A binder for this SAM-dependent methyltransferase from an Acidimicrobiaceae bacterium has to cover a mixed surface. The site is rich in prolines and other nonpolar residues, but it also presents charged side chains and loop backbone that can accept hydrogen bonds. The problem is to bury the greasy parts without stranding polar groups away from water.

Target sequence: MGVWSQRIGDHFLEWLSPEPNKAWVDIGCGNGTFTEQIHTKHSPSEIRALDPSPEQIDFALQRIDSSDVSFQVGDAMELPFDDDQFDYATMALVLFFVPDPAAGVAEMLRVTRPGGSISAYVWDLVEGGAPFESIWVQMRSLDIEVLRPPSAEISEISRLHQTWIDAGLTDVETIRIPVERTFANFQEFWDIAFLAPPVGAVLSPLGPEITHQVKAMTQEFLGVDEKEHVTIHGFANAVKGNL

Starting design, a 68-residue minibinder: MSLKINFEFFKNFARLTQRYFQSFPEIQDLIDEILDSDDEEEVKELLQEAVKLYLKFQKEREKEKEKQ

Modelled complex:
Amino acid sequence: MGVWSQRIGDHFLEWLSPEPNKAWVDIGCGNGTFTEQIHTKHSPSEIRALDPSPEQIDFALQRIDSSDVSFQVGDAMELPFDDDQFDYATMALVLFFVPDPAAGVAEMLRVTRPGGSISAYVWDLVEGGAPFESIWVQMRSLDIEVLRPPSAEISEISRLHQTWIDAGLTDVETIRIPVERTFANFQEFWDIAFLAPPVGAVLSPLGPEITHQVKAMTQEFLGVDEKEHVTIHGFANAVKGNL
Amino acid sequence: MSLKINFEFFKNFARLTQRYFQSFPEIQDLIDEILDSDDEEEVKELLQEAVKLYLKFQKEREKEKEKQ
């Protein structure tokens, strides 16, 4: 997860091309990986970062120790900030977890000053952009439902674009960000994917026989032997717009 | 697969899935029970129940979308 997230985040920030010395809110910051990319590469005057998980905030505080960056527990649909505080508001791999995406976007709009911009990126969960899609295909073929974020449909690029338009933003742009990762072998890919909730949380309670079947089917689908390198492709969709 | 599926494995999934469940109080109650339990079989059963309930809500949301 971390390697893909860093690569997507770098490409997204290049595309966003933010100005230095600006105030950011980073919504759904997780363990602070994307927050750190902003901090080290884009010279922000301030970053306010929030996530609903106290455990994620604890990790993020250990990652970044800077007077310009603060972390707090918070909810994307009710941001703990006054109107017009930030130049940039962003959600990195978060928007499809927001139960009411329009409400989350409205909060980004509320806290961002006129002349600022709001942006987001998410894995494309509609057109097969998720890194684990090859496993999900096998699960679906066995009539095993895949665990999806509550707002997975927002991830489709035209829906993402329309969401920014409906919020009243201008100069709305979208881009597809491809990513790939090469694993030493299939076992390495499988072990990482199995730690992800959409795979492991669904398969683990079903027992080892089903899990082994899905694993074997995935390896056959990818067409790799046990010792070959495995390259997995994915893509995210990103959106930005001006106030 | 060489990963050991045990008590801590299931608890780690409960922690990681909280983002999926944060809007569903019934499921969050199950997650809280999982995190408080010291019985491996109970944790496994509760996780199964949480996933089943979430998938039920997921299907209901998909049906509502199809009617529009």
């Amino acid at each position: 997860m971390g390697v893909w997230s860093q690569r997507i985040g770098d490409h997204f920030l290049e595309w966003l091309s933010p100005e230095p010395n600006k105030a950011w809110v980073d919504i759904g910051c997780g363990n602070g990986t994307f927050t750190e990319q902003i901090h080290t590469k884009h010279s922000p005057s301030e970053i306010r970062a929030l996530d609903p998980s106290p455990e994620q905030i604890d990790f993020a505080l250990q990652r970044i120790d800077s007077s310009d960056v603060s972390f707090q527990v918070g909810d994307a649909m009710e941001l703990p900030f006054d109107d017009d505080q930030f130049d940039y508001a962003t959600m990195a791999l978060v928007l499809f977890f927001v139960p009411d995406p329009a409400a989350g976007v409205a909060e980004m709009l509320r806290v961002t000053r006129p002349g600022g911009s709001i942006s987001a990126y998410v894995w494309d969960l509609v057109e097969g952009g998720a890194p684990f899609e090859s496993i999900w295909v096998q699960m679906r073929s066995l009539d095993i439902e895949v665990l999806r974020p509550p707002s997975a449909e927002i991830s489709e690029i035209s829906r993402l674009h329309q969401t920014w338009i409906d919020a009243g933003l201008t100069d709305v742009e979208t881009i597809r960000i491809p990513v790939e990762r090469t694993f030493a072998n299939f076992q390495e890919f499988w072990d990482i994917a199995f730690l992800a909730p959409p795979v492991g949380a669904v398969l683990s309670p079903l027992g080892p026989e089903i899990t082994h079947q899905v694993k074997a089917m995935t390896q056959e689908f990818l067409g790799v032997d046990e010792k070959e390198h495995v390259t997995i492709h994915g893509f995210a969709n990103a959106v930005k717009g001006n106030l | 697969m060489s990963l050991k599926i045990n008590f801590e494995f299931f608890k780690n999934f409960a922690r990681l899935t909280q983002r999926y469940f944060q809007s569903f109080p019934e499921i969050q109650d199950l997650i809280d029970e999982i995190l408080d339990s010291d019985d491996e079989e109970e944790v496994k059963e509760l996780l199964q129940e949480a996933v089943k309930l979430y998938l039920k809500f997921q299907k209901e949301r998909e049906k509502e979308k199809e009617k529009q």

All structures and outcomes here are computed, with binding inferred from modelled complexes and never measured. Each mutant is compared with the baseline, the best design so far.

## Mutant 1: position 55

Binder Leu55, in helix 3, packs against the target's Glu145 and Leu147. What follows from changing leucine 55 to glutamine?

Prediction: The mutant scores level with the starting design, which remains the baseline. Gln55 keeps touching Glu145 and hydrogen bonds to its backbone, but leaves Leu147. The polar gain may offset the lost packing.

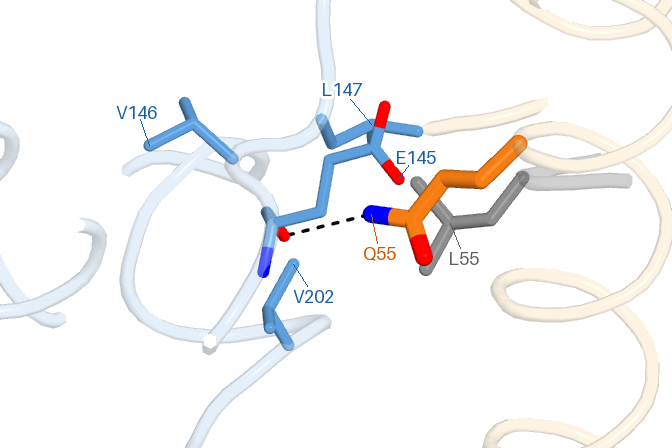
Leucine 55 to glutamine near target Glu145 and Leu147, with the old side chain gray, the new one orange and target residues blue. Each close-up shows one of several predicted models, with close polar atoms joined by dashes; the text follows the consensus of the predictions, so the two can differ.

## Mutant 2: positions 10 and 58

Binder Phe10, in helix 1, rests on target Ser204 and Pro205. Gln58, in helix 3, packs on target Arg148 and hydrogen bonds to the backbone there and at Val146. How do phenylalanine 10 to tryptophan and glutamine 58 to leucine fare together?

Prediction: Little changes, and neither swap is kept. Trp10 has the same partners as before, while Leu58 gives up the hydrogen bonds and lies against Arg148 and Pro150. Either both swaps are tolerated or their effects cancel.

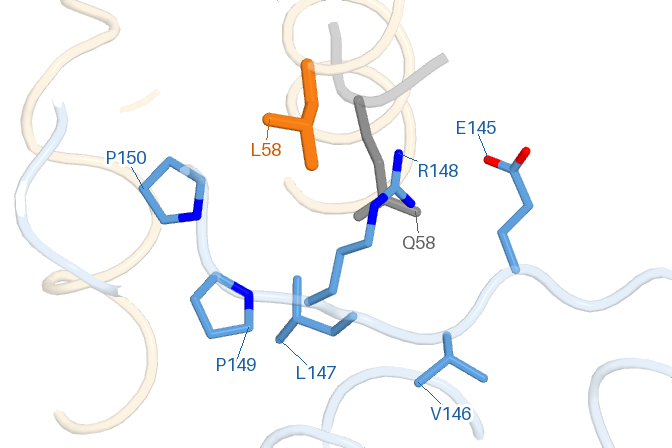
Glutamine 58 to leucine beside the target loop from Glu145 to Pro150.

## Mutant 3: positions 22 and 28

Binder Gln22, in helix 1, grazes target Pro52 and Phe97, while Gln28, in helix 2, has no lasting target contact. What is the effect of glutamine 22 to arginine with glutamine 28 to methionine?

Prediction: This mutant comes out ahead in the prediction and becomes the baseline. Arg22 packs on Pro52, and Met28 stays off the target. Elsewhere, binder Tyr20 gains target Pro197 and binder Phe21 gains target Leu147, though a salt bridge and a backbone hydrogen bond are among the losses. Arginine's long stem may suit the proline ring, but neither swap is tested alone.

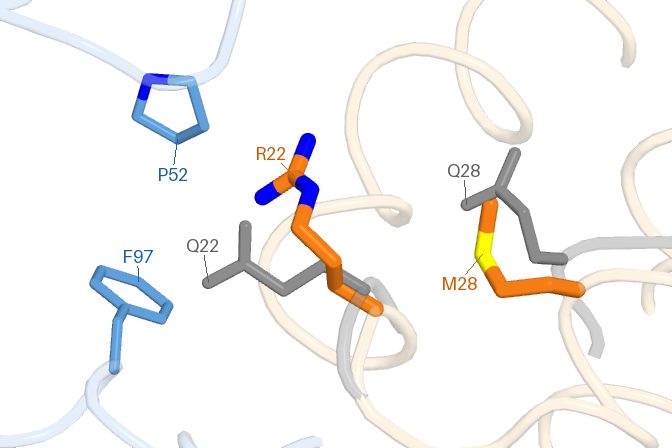
Glutamine 22 to arginine and glutamine 28 to methionine, with target Pro52 and Phe97.

## Mutant 4: position 61

Binder Arg61, in helix 3, hydrogen bonds to the backbone of target Pro150. What does the charge reversal of arginine 61 to glutamate do?

Prediction: A weaker binder is expected, so Arg61 stays. Glu61 finds no steady partner, and binder Tyr20 slips off target Pro197. The likely reason is that proline's backbone offers only a carbonyl acceptor, to which arginine can donate a hydrogen bond and charged glutamate cannot.

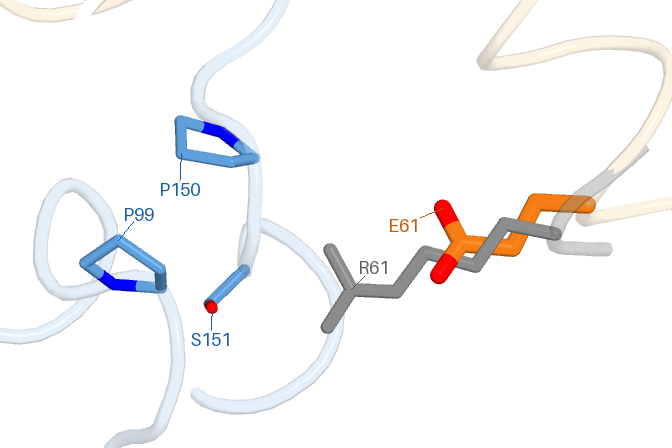
Arginine 61 to glutamate near target Pro99, Pro150 and Ser151.

## Mutant 5: position 16

Binder Leu16, in helix 1, lies against target Pro197. How does leucine 16 to glutamate compare?

Prediction: The two designs score about the same, and the baseline stands. Glu16 only brushes Pro197, and binder Lys44 loses its contact with target Pro205. The leucine's packing seems to contribute little, perhaps because this position is partly open to water.

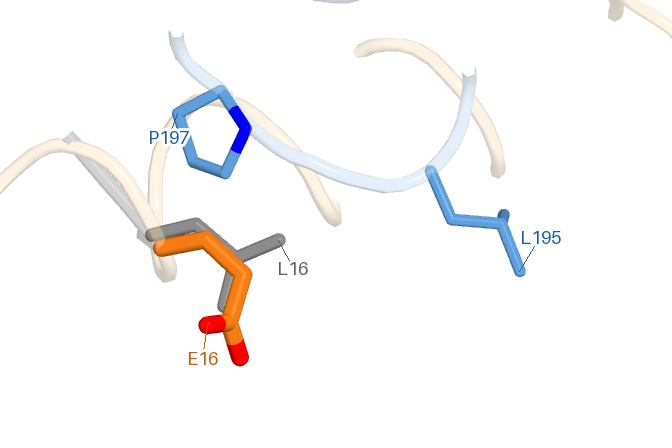
Leucine 16 to glutamate beside target Leu195 and Pro197.

## Mutant 6: position 2

Binder Ser2, in the N-terminal loop, hydrogen bonds to target Asp191. What comes of serine 2 to lysine?

Prediction: It is essentially a tie, and the swap is dropped. Lys2 forms no stable contact, despite the opposite charge nearby. The serine's hydrogen bond appears dispensable, as is plausible at a flexible chain end.

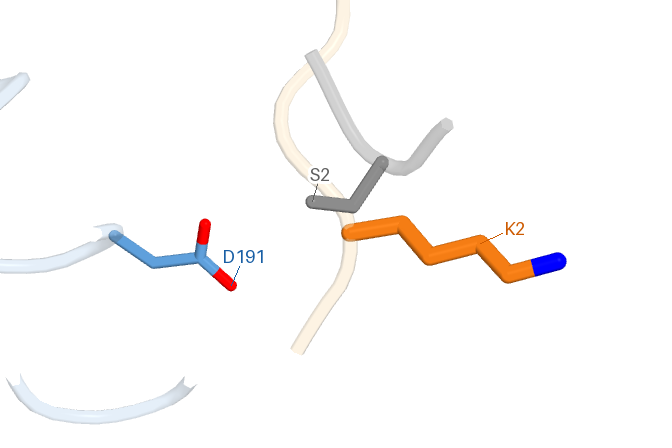
Serine 2 to lysine near target Asp191.

## Mutant 7: position 16

With binder Leu16 still resting on target Pro197, what happens on changing leucine 16 to valine?

Prediction: The mutant is on a par with the baseline, which is retained. Val16 still reaches Pro197. Binder Gln58 regains its hydrogen bonds to the target backbone, while binder Phe21 leaves target Leu147. Together with the glutamate result, this suggests a permissive position.

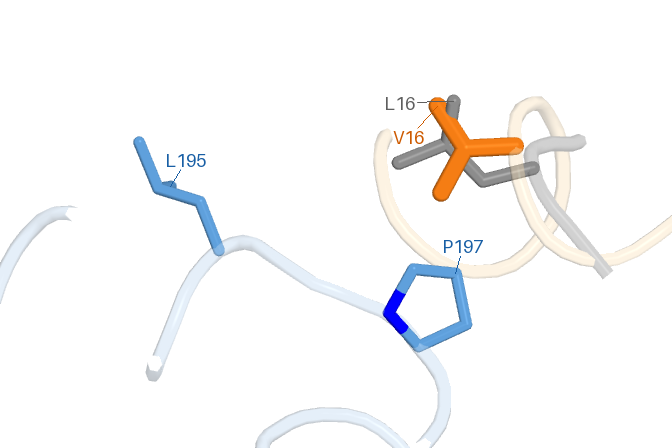
Leucine 16 to valine beside target Leu195 and Pro197.

## Mutant 8: position 54

Binder Tyr54, in helix 3, packs on target Leu147 and hydrogen bonds to the backbone of target Arg148. How does the design respond to tyrosine 54 to tryptophan?

Prediction: It comes out behind in the prediction, so Tyr54 stays. The complex is too uncertain for new contacts to be read. Tryptophan is bulkier and lacks the hydroxyl, so it probably cannot reproduce tyrosine's combination of packing and hydrogen bonding.

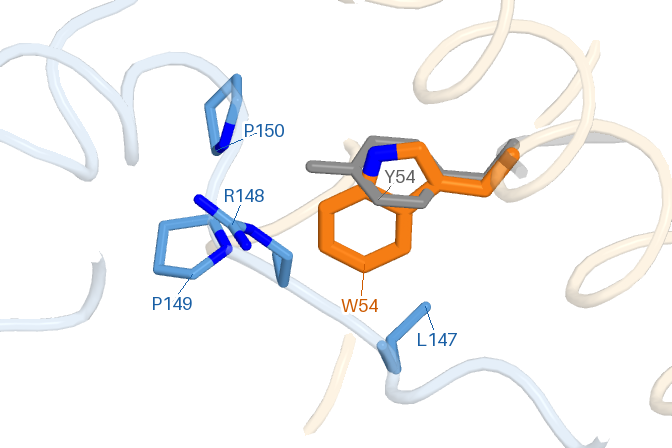
Tyrosine 54 to tryptophan against the target loop from Leu147 to Pro150.

## Mutant 9: positions 22 and 58

Binder Arg22 packs on target Pro52, and in this baseline binder Gln58 hydrogen bonds to the backbone of target Pro150. Where does arginine 22 to isoleucine with glutamine 58 to aspartate land?

Prediction: It scores below the baseline and is discarded, with no reliable binding arrangement emerging. Leucine at 58 is tolerated in mutant 2, so losing a donor is an incomplete explanation. A negative charge facing backbone carbonyls could be unfavorable, or isoleucine could be too short to reach Pro52; the pair cannot separate these possibilities.

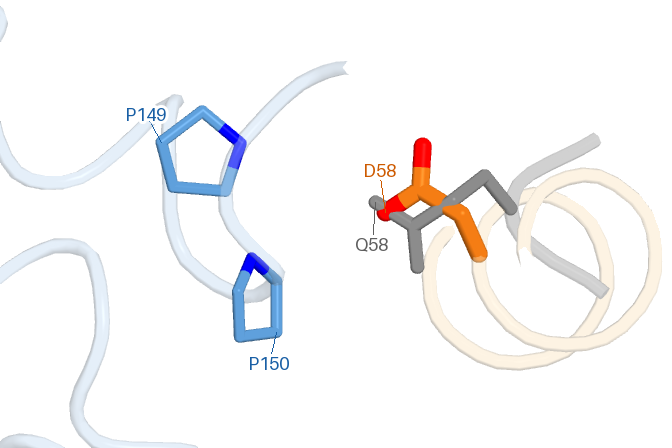
Glutamine 58 to aspartate near target Pro149 and Pro150.

## Mutant 10: positions 23 and 44

Binder Ser23, in the loop after helix 1, touches target Pro99, and Lys44, in helix 3, touches target Pro205. What results from serine 23 to tyrosine with lysine 44 to isoleucine?

Prediction: There is no clear change, and neither swap is carried forward. Tyr23 packs on target Asp75, Met77 and Pro99 and hydrogen bonds to Asp75, while Ile44 keeps Pro205. The footprint widens without a predicted benefit, which the contacts do not explain.

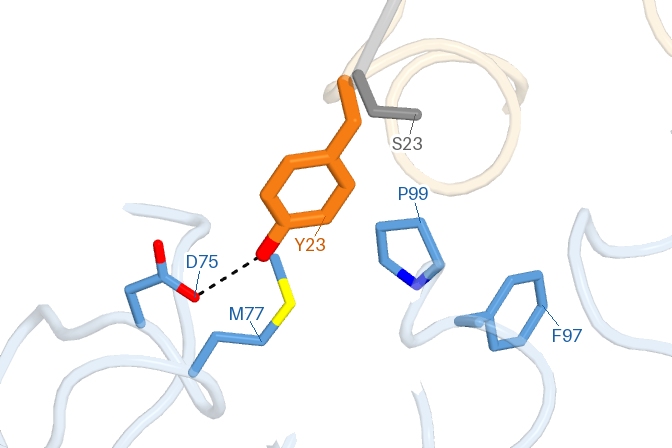
Serine 23 to tyrosine among target Asp75, Met77, Phe97 and Pro99.

## Mutant 11: positions 2 and 20

Binder Ser2 hydrogen bonds to target Asp191. Tyr20, in helix 1, sits among target Phe97, Leu147, Arg148, Pro149 and Pro197. What do serine 2 to arginine and tyrosine 20 to isoleucine do together?

Prediction: The mutant is expected to be a weaker binder and is set aside. Its placement on the target is uncertain. Since position 2 accepts lysine, suspicion falls on Ile20, which lacks the reach and flat face of a ring, though the swap is not isolated.

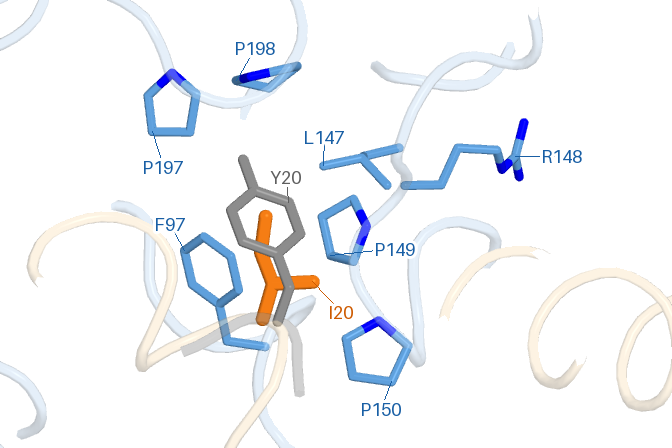
Tyrosine 20 to isoleucine amid target Phe97, Leu147 to Pro150, Pro197 and Pro198.

## Mutant 12: positions 20 and 51

Binder Tyr20 occupies the same pocket, and binder Val51, in helix 3, lightly touches target Ala201 and Val202. How does tyrosine 20 to isoleucine fare alongside valine 51 to alanine?

Prediction: This pair scores far below the baseline, gives no trustworthy complex and is not kept. Both Ile20 mutants fall behind, which strengthens the case against that swap. Trimming Val51 may remove further packing and deepen the drop.

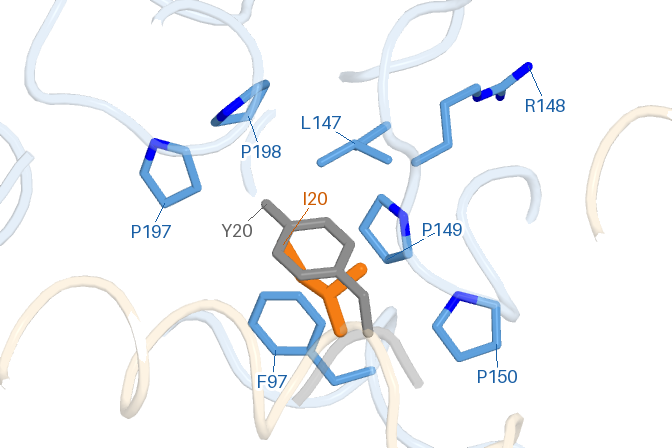
Tyrosine 20 to isoleucine, with target Phe97, Leu147, Pro149 and Pro197 around it.

## Mutant 13: position 62

Binder Glu62, in helix 3, forms a salt bridge with target Arg148. What is the effect of shortening it, glutamate 62 to aspartate?

Prediction: The mutant scores above the baseline and replaces it. Asp62 keeps the salt bridge. Binder Val51 now packs on target Ala201 and Val202, and binder Leu55 on target Leu147, although binder Phe21 loses Leu147 and binder Lys59 loses its bridge to target Glu145. The shorter acid may let helix 3 settle more snugly.

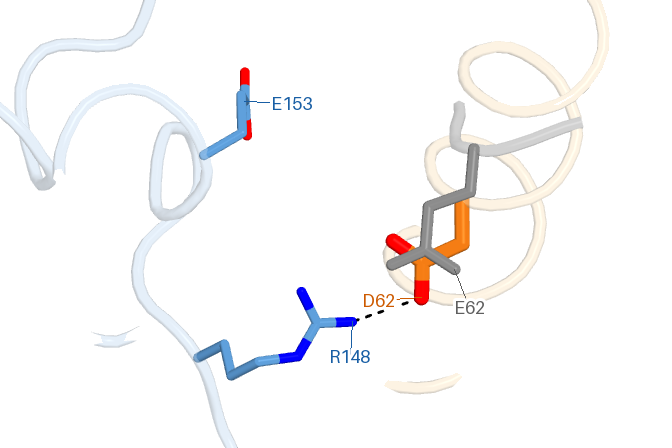
Glutamate 62 to aspartate near target Arg148 and Glu153.

## Mutant 14: position 13

Binder Phe13, in helix 1, covers target Leu195, Pro197, Gly200 and Ala201. What follows from phenylalanine 13 to leucine?

Prediction: A stronger binder is expected, and Leu13 joins the baseline. It packs on target Ala196, Pro197 and Gly200, while binder Phe9 picks up Leu195. The Phe21 and Lys59 contacts return, as a few others in helix 3 fade. A smaller hydrophobic side chain may fit this shallow patch more closely than a rigid ring.

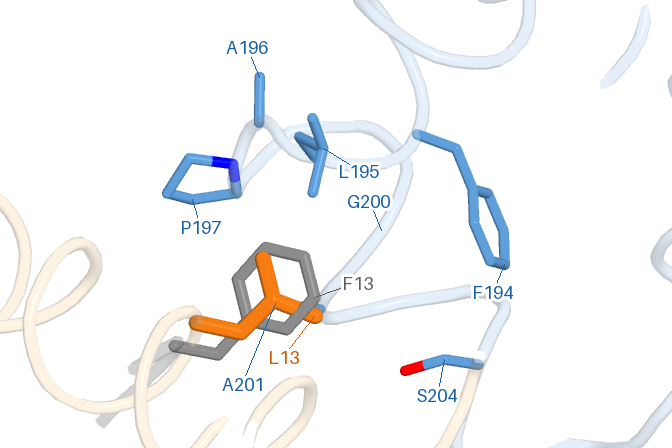
Phenylalanine 13 to leucine over the target stretch from Phe194 to Ser204.

## Mutant 15: position 20

Binder Tyr20 now contacts target Phe97, Leu147, Arg148, Pro149, Pro197 and Pro198. What does tyrosine 20 to aspartate do?

Prediction: The mutant comes out far behind in the prediction, with no dependable docking, so Tyr20 stays. Aspartate probably leaves a cavity and places a charge in largely nonpolar surroundings, a cost that nearby Arg148 does not appear to repay.

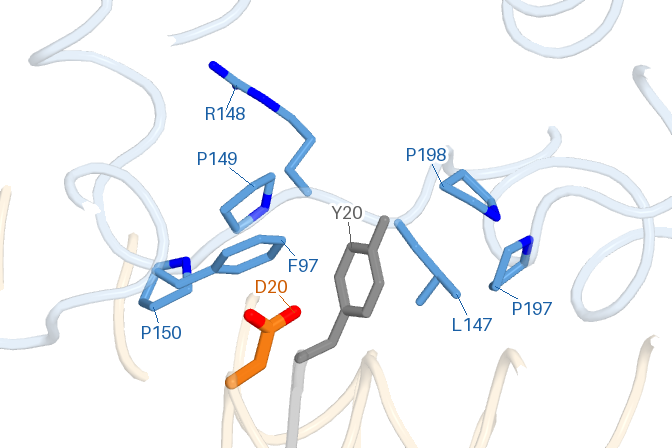
Tyrosine 20 to aspartate amid target Phe97, Leu147 to Pro150, Pro197 and Pro198.

## Mutant 16: position 20

Starting from the same binder Tyr20 and its contacts, how does the longer, positive side chain from tyrosine 20 to arginine compare?

Prediction: A much weaker binder is expected, and the baseline holds. Again the complex is unreliable. With isoleucine, aspartate and arginine mutants all behind, the pocket seems to need an uncharged aromatic ring, which neither greasiness nor length replaces.

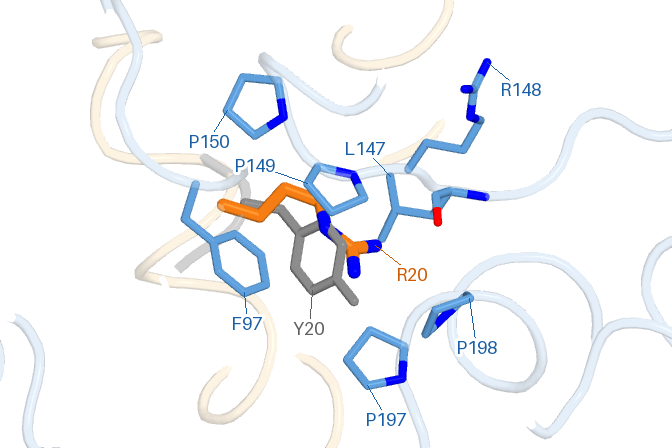
Tyrosine 20 to arginine, laid onto the baseline's pose among target Phe97, Leu147, Pro149 and Pro197.

## Mutant 17: positions 1 and 55

Binder Met1, at the N-terminus, grazes target Asp191, and binder Leu55 now packs only on target Glu145. What comes of methionine 1 to lysine with leucine 55 to phenylalanine?

Prediction: The pair scores above the baseline, and both swaps are kept. Lys1 still only skims Asp191, whereas Phe55 spreads across target Glu145, Val146 and Leu147. The ring may cover more of this loop than leucine or glutamine does, but a contribution from Lys1 cannot be excluded.

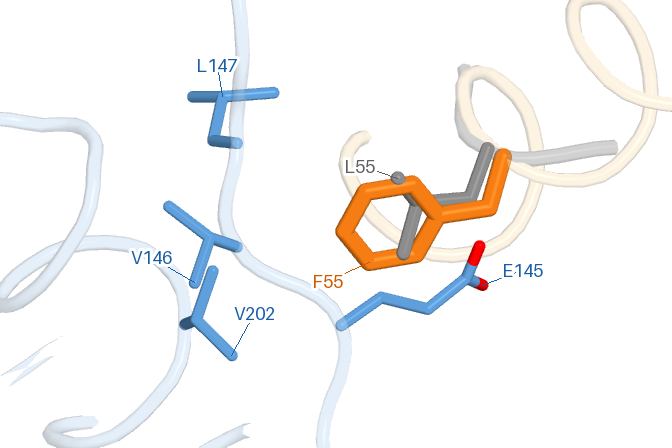
Leucine 55 to phenylalanine beside target Glu145, Val146, Leu147 and Val202.

## What the predictions favor

Mutant 17 is the best design overall, scoring far above the start with a confidently predicted interface. It carries Lys1, Leu13, Arg22, Met28, Phe55 and Asp62.

Final design: KSLKINFEFFKNLARLTQRYFRSFPEIMDLIDEILDSDDEEEVKELLQEAVKLYFKFQKERDKEKEKQ

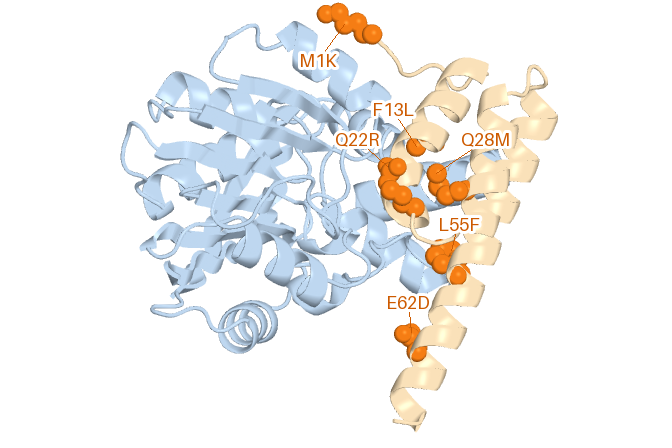
The final complex, with the target pale blue, the binder pale orange and side chains that differ from the start as orange spheres.

The predictions favor an interface built around two binder tyrosines: Tyr20 in the pocket of target Phe97, Leu147 and several prolines, and Tyr54 packing on Leu147 while bonding to the Arg148 backbone. Around them, binder Leu3, Ile5 and Phe9 cover target Phe194, and binder Leu47 and Gln48 meet target Pro205.

On the binder, leucine is preferred to phenylalanine at 13, aspartate to glutamate at 62, and arginine to glutamate at 61, although the contacts made by those last two positions do not persist in the final model. Arg22 and Phe55 look useful but are supported only by paired swaps. Positions 2 and 16 tolerate the single changes tried.

The swaps to avoid are a charged side chain at 20 and probably an aliphatic one, tryptophan at 54, glutamate at 61, and isoleucine at 22 combined with aspartate at 58. Across these predictions, a close fit to the target's proline-rich surface appears to matter more than simply adding contacts.